# Fitting a minibinder to anthranilate 1,2-dioxygenase

The surface covered by the binder combined a strand and its preceding loop, a helix, and a hydrophobic patch near the chain's end. It belonged to anthranilate 1,2-dioxygenase from Alcaligenaceae, possibly a single domain of it.

Target sequence: MHPAHADVVHFLTRYADALDDGRVDDWVDFFDDDGIYQVTTRENEAAHYPVGIVYCEGRGMLLDRIKALKIANIYESHVYCHINGQPTILQDVDGVLTVRSNFVVYRTMYDGRAELFATGKYRDVIRRDGAGLRFQERRAVVDSRRIDTLLVFPI

Starting 74-residue binder: RIYTKEEVEKILDKFYELLPEEQREEFREIRDDLFERLERKGKPDVYLEIAYLIISNFFSINEEQFEEFVEKLQ

Predicted starting complex, target first:
């Protein structure tokens, strides 16, 4: 077991909790200033396409995305429930961790119906230092593409 | 200033023309879905914000850069 494993589990749990609690303004602070957030599909990744369903590069784009989502307000109220698999630390180069985990997200709609929203794998690059953990990159590789997963709040 | 659906469609068409052929169908699908959602919600004053959400999925562009492009089309 890698010595940072418990810290990674805690960090990923805090991330999921923030989103599941609707604290979307906390989301940006999980990333480095130049951090990358991407949602892509299994097919796009296999084809080596650089652009996914969602692509944010840097704090400015992360903030702009949340601002635009709030202003548009086109989504009905819902609650996410993230269920994450155990993370695997694949590499550690001077505190920069390459991490993989499975995810399942259920979405409960305003009327109380819960349904499978997304499944897939996170491909993460996490920087570890004395201040804690932050994403250099979070790439969510979704198993299947649906319209509802295209332009939603972060996963 | 509030942009109309038609004005925003013209803006999106310019970005569509810049896309590689293999991404164009995905772009159209996302646009149609989000515009349909917007219309169901009755929010005709936020088409430009929706356009930014669409464009930011395909181009590494922040809000300031997008606004500059839109101004040049006027």
């Amino acid at each position: 077991m890698h010595p940072a494993h418990a810290d990674v589990v805690h960090f990923l749990t805090r991330y999921a909790d923030a989103l599941d609690d609707g604290r979307v303004d906390d989301w940006v602070d999980f990333f480095d200033d130049d951090g990358i957030y991407q949602v892509t599909t299994r097919e796009n990744e296999a084809a080596h396409y650089p652009v996914g369903i969602v692509y944010c590069e840097g704090r400015g784009m992360l903030l702009d995305r949340i601002k635009a989502l709030k202003i548009a307000n086109i989504y009905e109220s819902h609650v996410y429930c993230h269920i994450n698999g155990q993370p695997t630390i694949l590499q550690d180069v001077d505190g920069v961790l390459t991490v993989r985990s499975n995810f399942v997200v259920y979405r409960t709609m305003y009327d109380g119906r819960a349904e499978l929203f997304a499944t897939g794998k996170y491909r993460d690059v996490i920087r570890r230092d004395g201040a804690g953990l932050r994403f250099q990159e979070r790439r969510a590789v979704v198993d299947s593409r649906r319209i509802d997963t295209l332009l939603v709040f972060p996963i | 200033r509030i942009y109309t659906k038609e004005e925003v469609e013209k803006i999106l068409d310019k970005f569509y023309e810049l896309l590689p052929e293999e991404q164009r169908e995905e772009f159209r699908e996302i646009r149609d879905d989000l515009f349909e959602r917007l219309e169901r919600k009755g929010k005709p004053d936020v088409y430009l914000e929706i356009a930014y959400l669409i464009i930011s999925n395909f181009f590494s562009i922040n809000e300031e850069q997008f606004e500059e492009f839109v101004e040049k089309l006027q």

Every structure and binding outcome here came from computation, not measurement. Each candidate was compared with the baseline, the best design so far, and edited positions always refer to the binder.

## Candidate 1

The edits were D to E at position 33, K to R at 43, N to S at 57 and E to L at 63. Predicted binding was much stronger.

In helix 2, the longer E33 reached target I147. Loop residue R43 hydrogen-bonded to the target backbone at I71 instead of A72, and leaned on I74. In helix 3, S57 kept a hydrogen bond to target I53's backbone but gave up one to R65. In helix 4, L63 removed a negative charge beside target D64, sacrificing a salt bridge with K67. Relieving that repulsion may have helped, though no edit was isolated. All four entered the baseline.

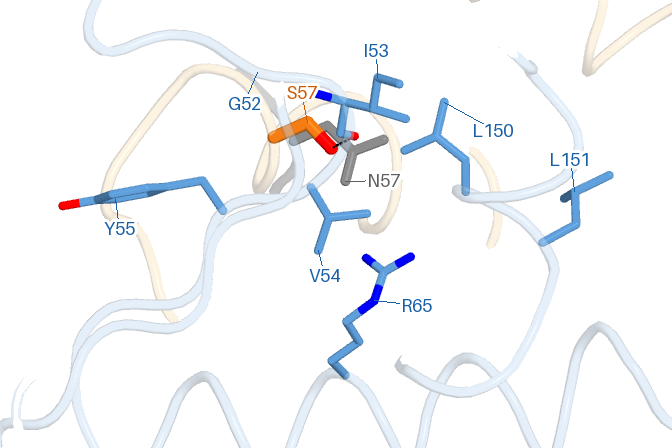
N to S at position 57, with the old side chain gray, the new one orange, and target residues including I53 and R65 blue. These views use one predicted model apiece and draw its polar contacts as dashes; only those that persist from model to model count as bonds in the text.

## Candidate 2

Changing E to M at position 22, E to Q at 33 and S to A at 60 was predicted to diminish binding.

M22 still rested against target Y49. Q33 traded contact with target I147 for a hydrogen bond to T149, while loop residue A60 lost its hydrogen bond to target E57 and met Y55. These exchanges apparently did not pay, and the baseline stayed.

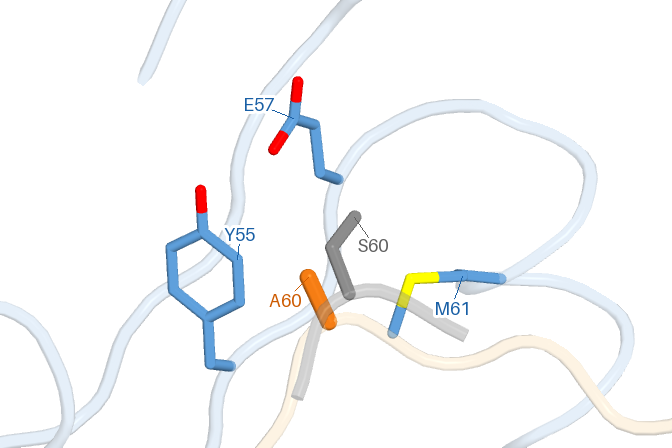
S to A at position 60, with target Y55, E57 and M61.

## Candidate 3

For R to K at position 43 and S to V at 57, the predicted effect was negative.

K43 hydrogen-bonded to the target backbone at A72 and N73 but left I74. V57 touched target L150 but, lacking a hydroxyl, lost the bond to I53's backbone. Either loss could have mattered; neither edit was kept.

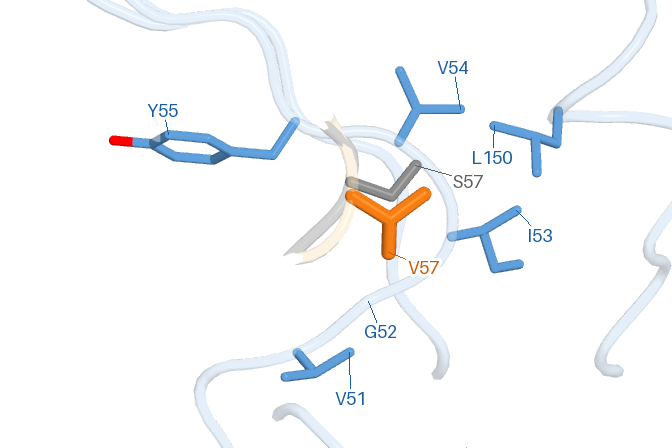
S to V at position 57, with target I53, V54 and L150.

## Candidate 4

With E to S at position 29 and V to A at 46, predicted binding was much weaker.

Helix 2 lost the salt bridge from E29 to target R145. Loop position 46 only grazed the target before and after, although binder L34, R43 and L53 also shed contacts. The missing charge was a plausible cause, and the baseline held.

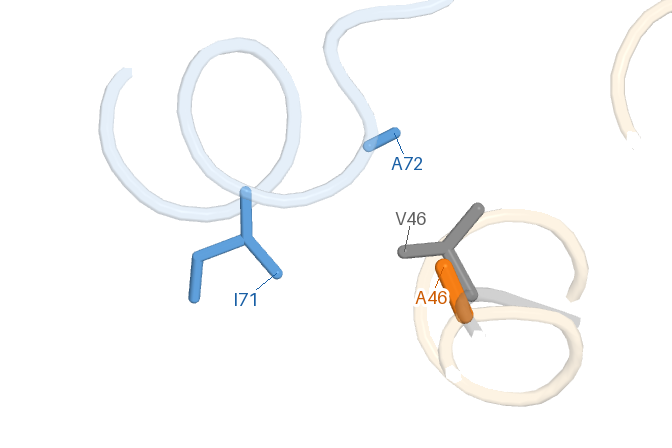
V to A at position 46, with target I71 and A72.

## Candidate 5

Two helix 3 edits, S to Y at position 56 and S to M at 57, were predicted to diminish binding sharply.

No reliable bound arrangement emerged. S56 had skimmed target Y55, M61 and R65, and S57 had bonded to the target strand, so larger side chains probably crowded this spot. Both serines stayed.

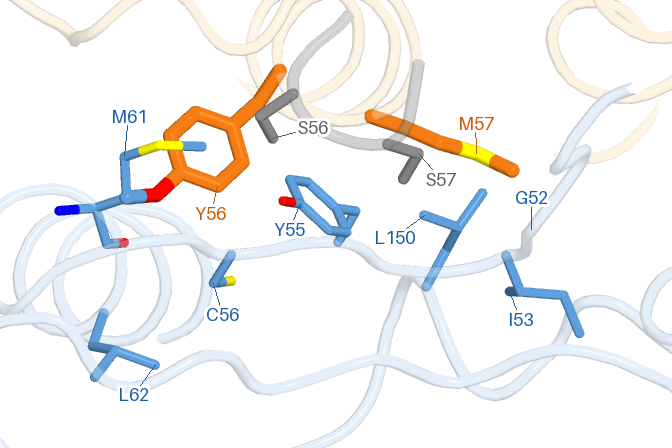
S to Y at position 56 and S to M at 57, with target I53, Y55 and M61.

## Candidate 6

This candidate combined E to A at position 22, E to P at 29, E to M at 33 and F to L at 58. The predicted effect was negative.

A22 lost target Y49, and P29 lost the R145 salt bridge while introducing a residue that tends to disrupt helices. M33 and L58 preserved contacts with target I147 and V51, respectively, making the first two edits likelier culprits. None was retained.

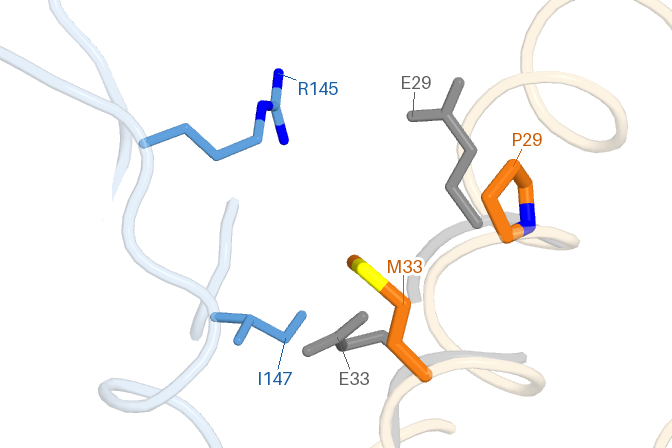
E to P at position 29 and E to M at 33, with target R145 and I147.

## Candidate 7

Replacing Y with W at position 52 and N with T at 62 was predicted to boost binding.

In helix 3, Y52 had lain against target D64; the broader tryptophan also covered R65 and A68. Binder E49 and I50 gained contacts with target A68 and A72, respectively. Loop position 62 remained peripheral, suggesting, without proving, that the larger ring mattered more. Both edits joined the baseline.

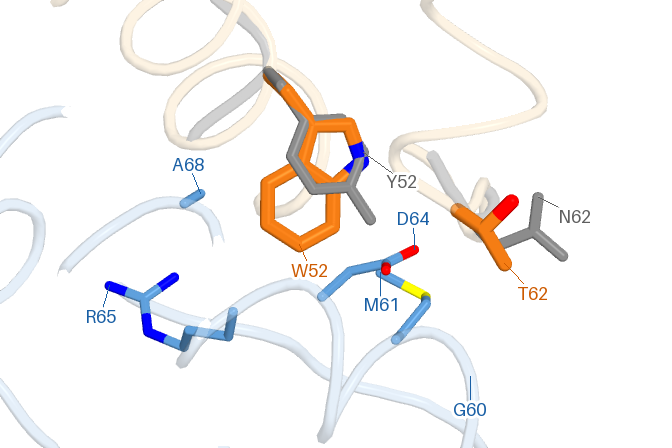
Y to W at position 52 and N to T at 62, with target G60, D64, R65 and A68.

## Candidate 8

Predicted binding was far weaker after Q to W at position 23, R to I at 43, L to V at 53 and F to W at 58.

The complex could not be modelled confidently. Isoleucine could not reproduce R43's side-chain hydrogen bonds, and valine shortened a residue that had touched target R65, A68 and L69. Two tryptophans might also have crowded target V51, which Q23 and F58 had shared. The baseline stood.

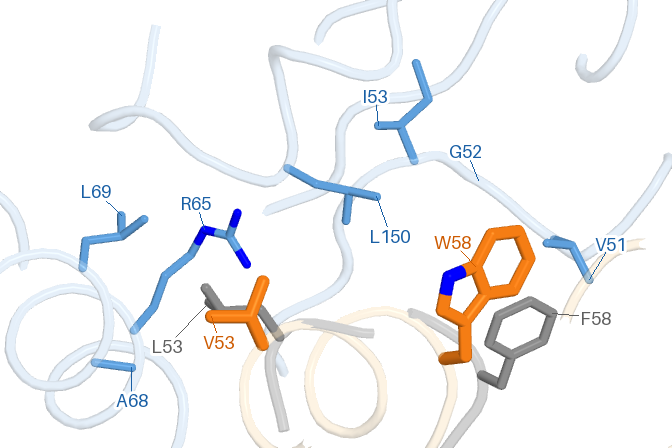
L to V at position 53 and F to W at 58, laid onto the earlier design's pose, with target V51, A68 and L69.

## Candidate 9

The edits V to I at position 46, S to F at 57 and L to H at 63 had a strongly negative predicted effect.

The binder's placement became uncertain. V46 had nestled against target I71 and A72, and L63 against D64. The most suspect edit put a bulky ring where S57 had bonded to the target backbone. All three were dropped.

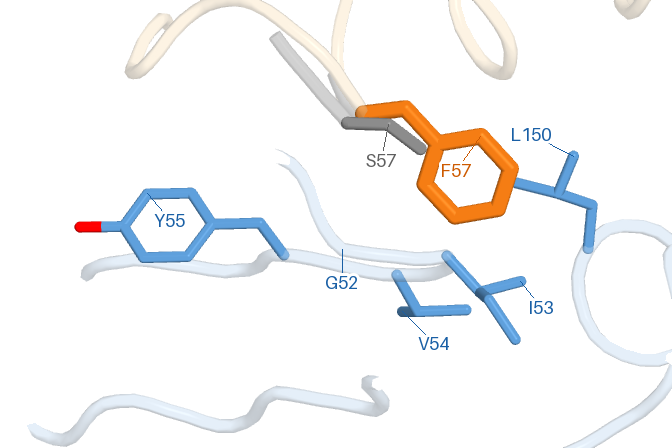
S to F at position 57, laid onto the earlier design's pose, with target G52, I53 and L150.

## Candidate 10

With Q to Y at position 23, I to V at 54 and S to P at 60, predicted binding was stronger.

In helix 2, Y23 kept glutamine's contact with target V51 and added Y49, a natural partner for an aromatic ring. Position 54 made no lasting target contact either way. P60 replaced a hydrogen bond to target E57 with packing, perhaps also stiffening its loop. The three became part of the baseline together.

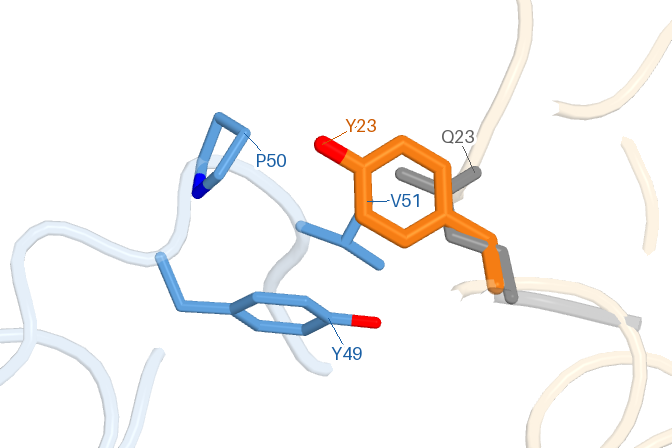
Q to Y at position 23, with target Y49, P50 and V51.

## Candidate 11

Here the edits were E to M at position 29, L to V at 38, I to M at 61 and L to P at 63. They were predicted to diminish binding greatly.

No dependable complex was found. The first three positions had only brushed the target, but L63 had made a backbone hydrogen bond to target D64. Proline lacks an amide hydrogen and may have broken it. The baseline was unchanged.

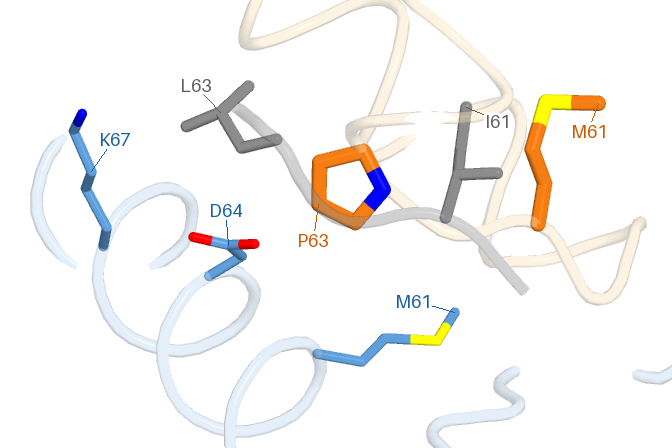
I to M at position 61 and L to P at 63, with target M61, D64 and K67.

## Candidate 12

In helix 3, E to V at position 49, L to V at 53, S to D at 56 and S to W at 57 left predicted binding much weaker.

The model gave no trustworthy placement. The valines shortened side chains that had covered target A68, L69 and I71, while aspartate added charge and tryptophan added bulk near the target strand. The causes could not be separated, and nothing carried forward.

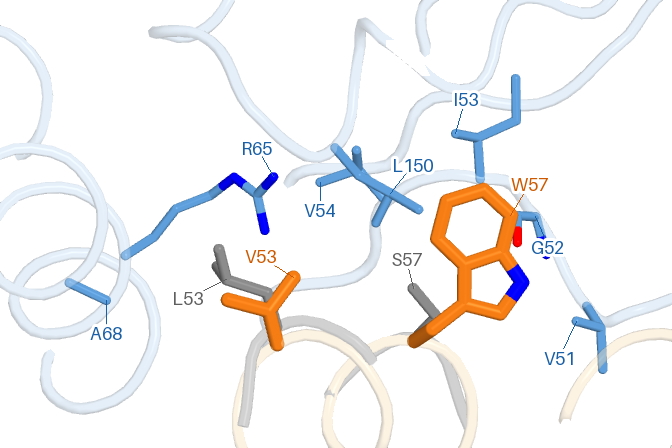
L to V at position 53 and S to W at 57, laid onto the earlier design's pose, with target I53, R65 and A68.

## Candidate 13

For K to R at position 41, I to G at 50 and I to A at 61, the predicted effect was strongly negative.

At the end of helix 2, residue 41 moved from target I74 to N73. G50 lost target A72 and I74, while position 61 remained marginal. The salt bridge between binder E26 and target R145 also vanished. Uncovering the hydrophobic I74 was probably costly, and the baseline remained.

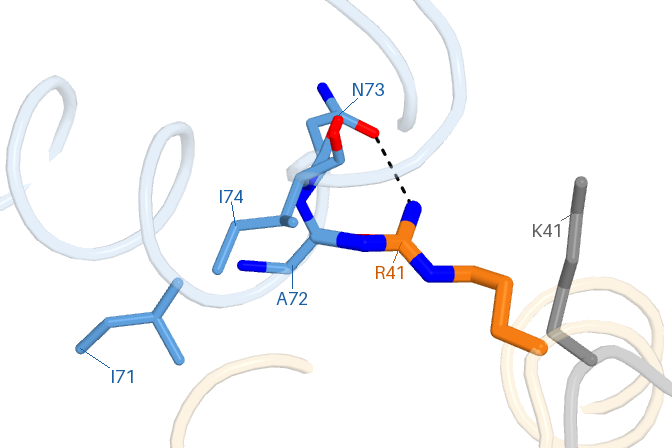
K to R at position 41, with target A72, N73 and I74.

## Candidate 14

Swapping E to R at position 22 and P to A at 60 was predicted to diminish binding substantially.

R22 made fuller contact with target Y49, but A60 only grazed target E57, where proline had packed. Nearby, binder T62 lost target G60, consistent with a looser loop. Both edits were discarded.

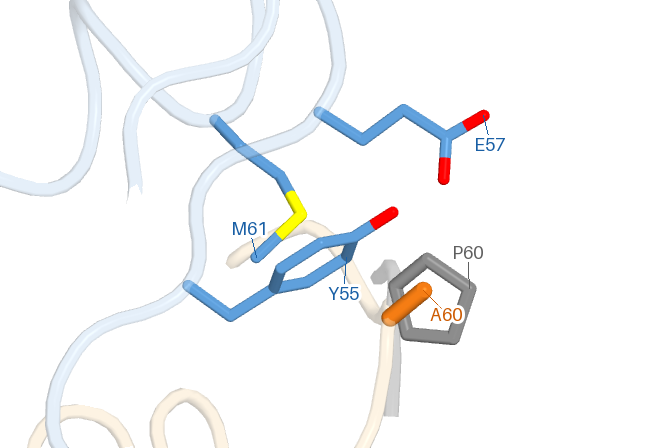
P to A at position 60, with target Y55, E57 and M61.

## Candidate 15

Predicted binding was far weaker with E to K at position 29, L to R at 34 and E to D at 49.

K29 placed a positive charge beside target R145. Where L34 had covered target I147, L150 and L151, arginine kept only L150, and the shorter D49 lost target A68. Repulsion and poorer hydrophobic coverage probably both contributed. The baseline held.

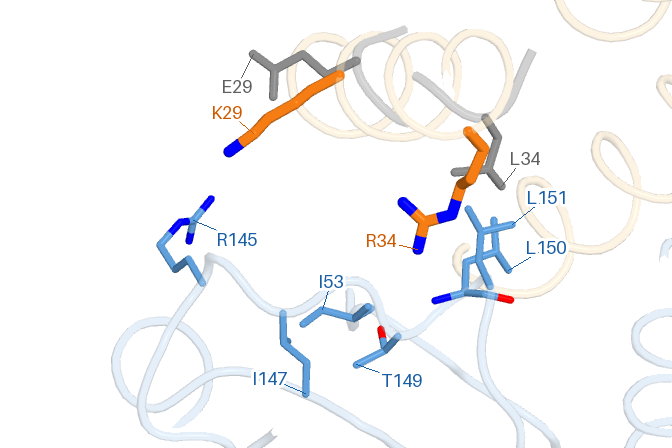
E to K at position 29 and L to R at 34, with target R145, I147, L150 and L151.

## Candidate 16

The edits E to K at position 33, K to R at 41 and P to E at 60 had a large negative predicted effect.

No convincing bound model resulted. The original residues had packed against target I147, I74 and E57, respectively. Glutamate at 60 might have repelled target E57, though that remained an inference. None was adopted.

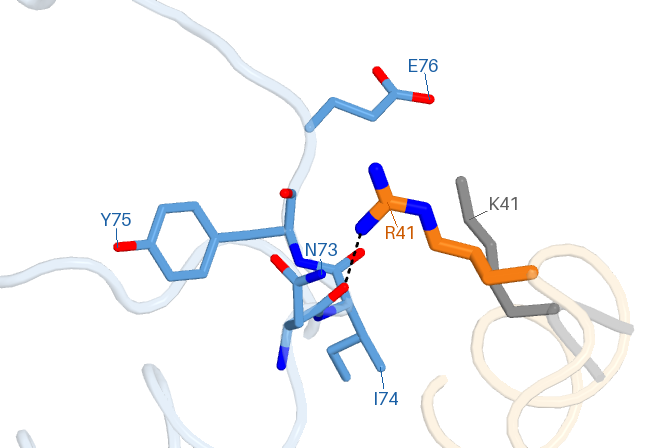
K to R at position 41, with target N73, I74 and Y75.

## What the predictions favored

Candidate 10 was the best design, carrying the edits from candidates 1, 7 and 10. Its predicted binding was much stronger than the starting binder's, with a confidently modelled interface.

Final sequence: RIYTKEEVEKILDKFYELLPEEYREEFREIRDELFERLERKGRPDVYLEIAWLVISSFFPITLEQFEEFVEKLQ

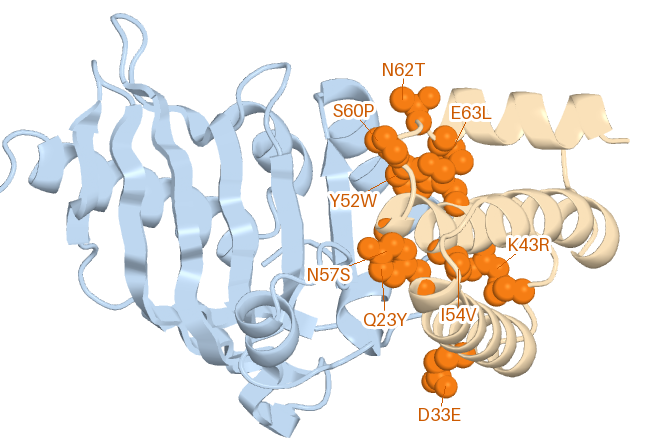
The final complex, with the target pale blue, the binder pale orange and side chains differing from the start as orange spheres.

Because edits always came in groups, individual preferences remained inferences. The predictions favored hydrophobic coverage: binder I30 and L34 on the target patch of I147, L150 and L151, and binder V46, I50 and L53 along target A68 to I74. Aromatic rings suited the binder at W52, over target D64, R65 and A68, and at Y23 and F58, around target V51.

Among polar contacts, they favored binder R43 and the small S57 bonding to the target backbone, with binder E26 and R37 pairing with target R145 and D148. Proline at 60 and uncharged leucine at 63 completed the interface. They argued against bulk at 57, shrinking 50 or 53, charge at 34, proline at 63, and like charges facing target R145 or D64.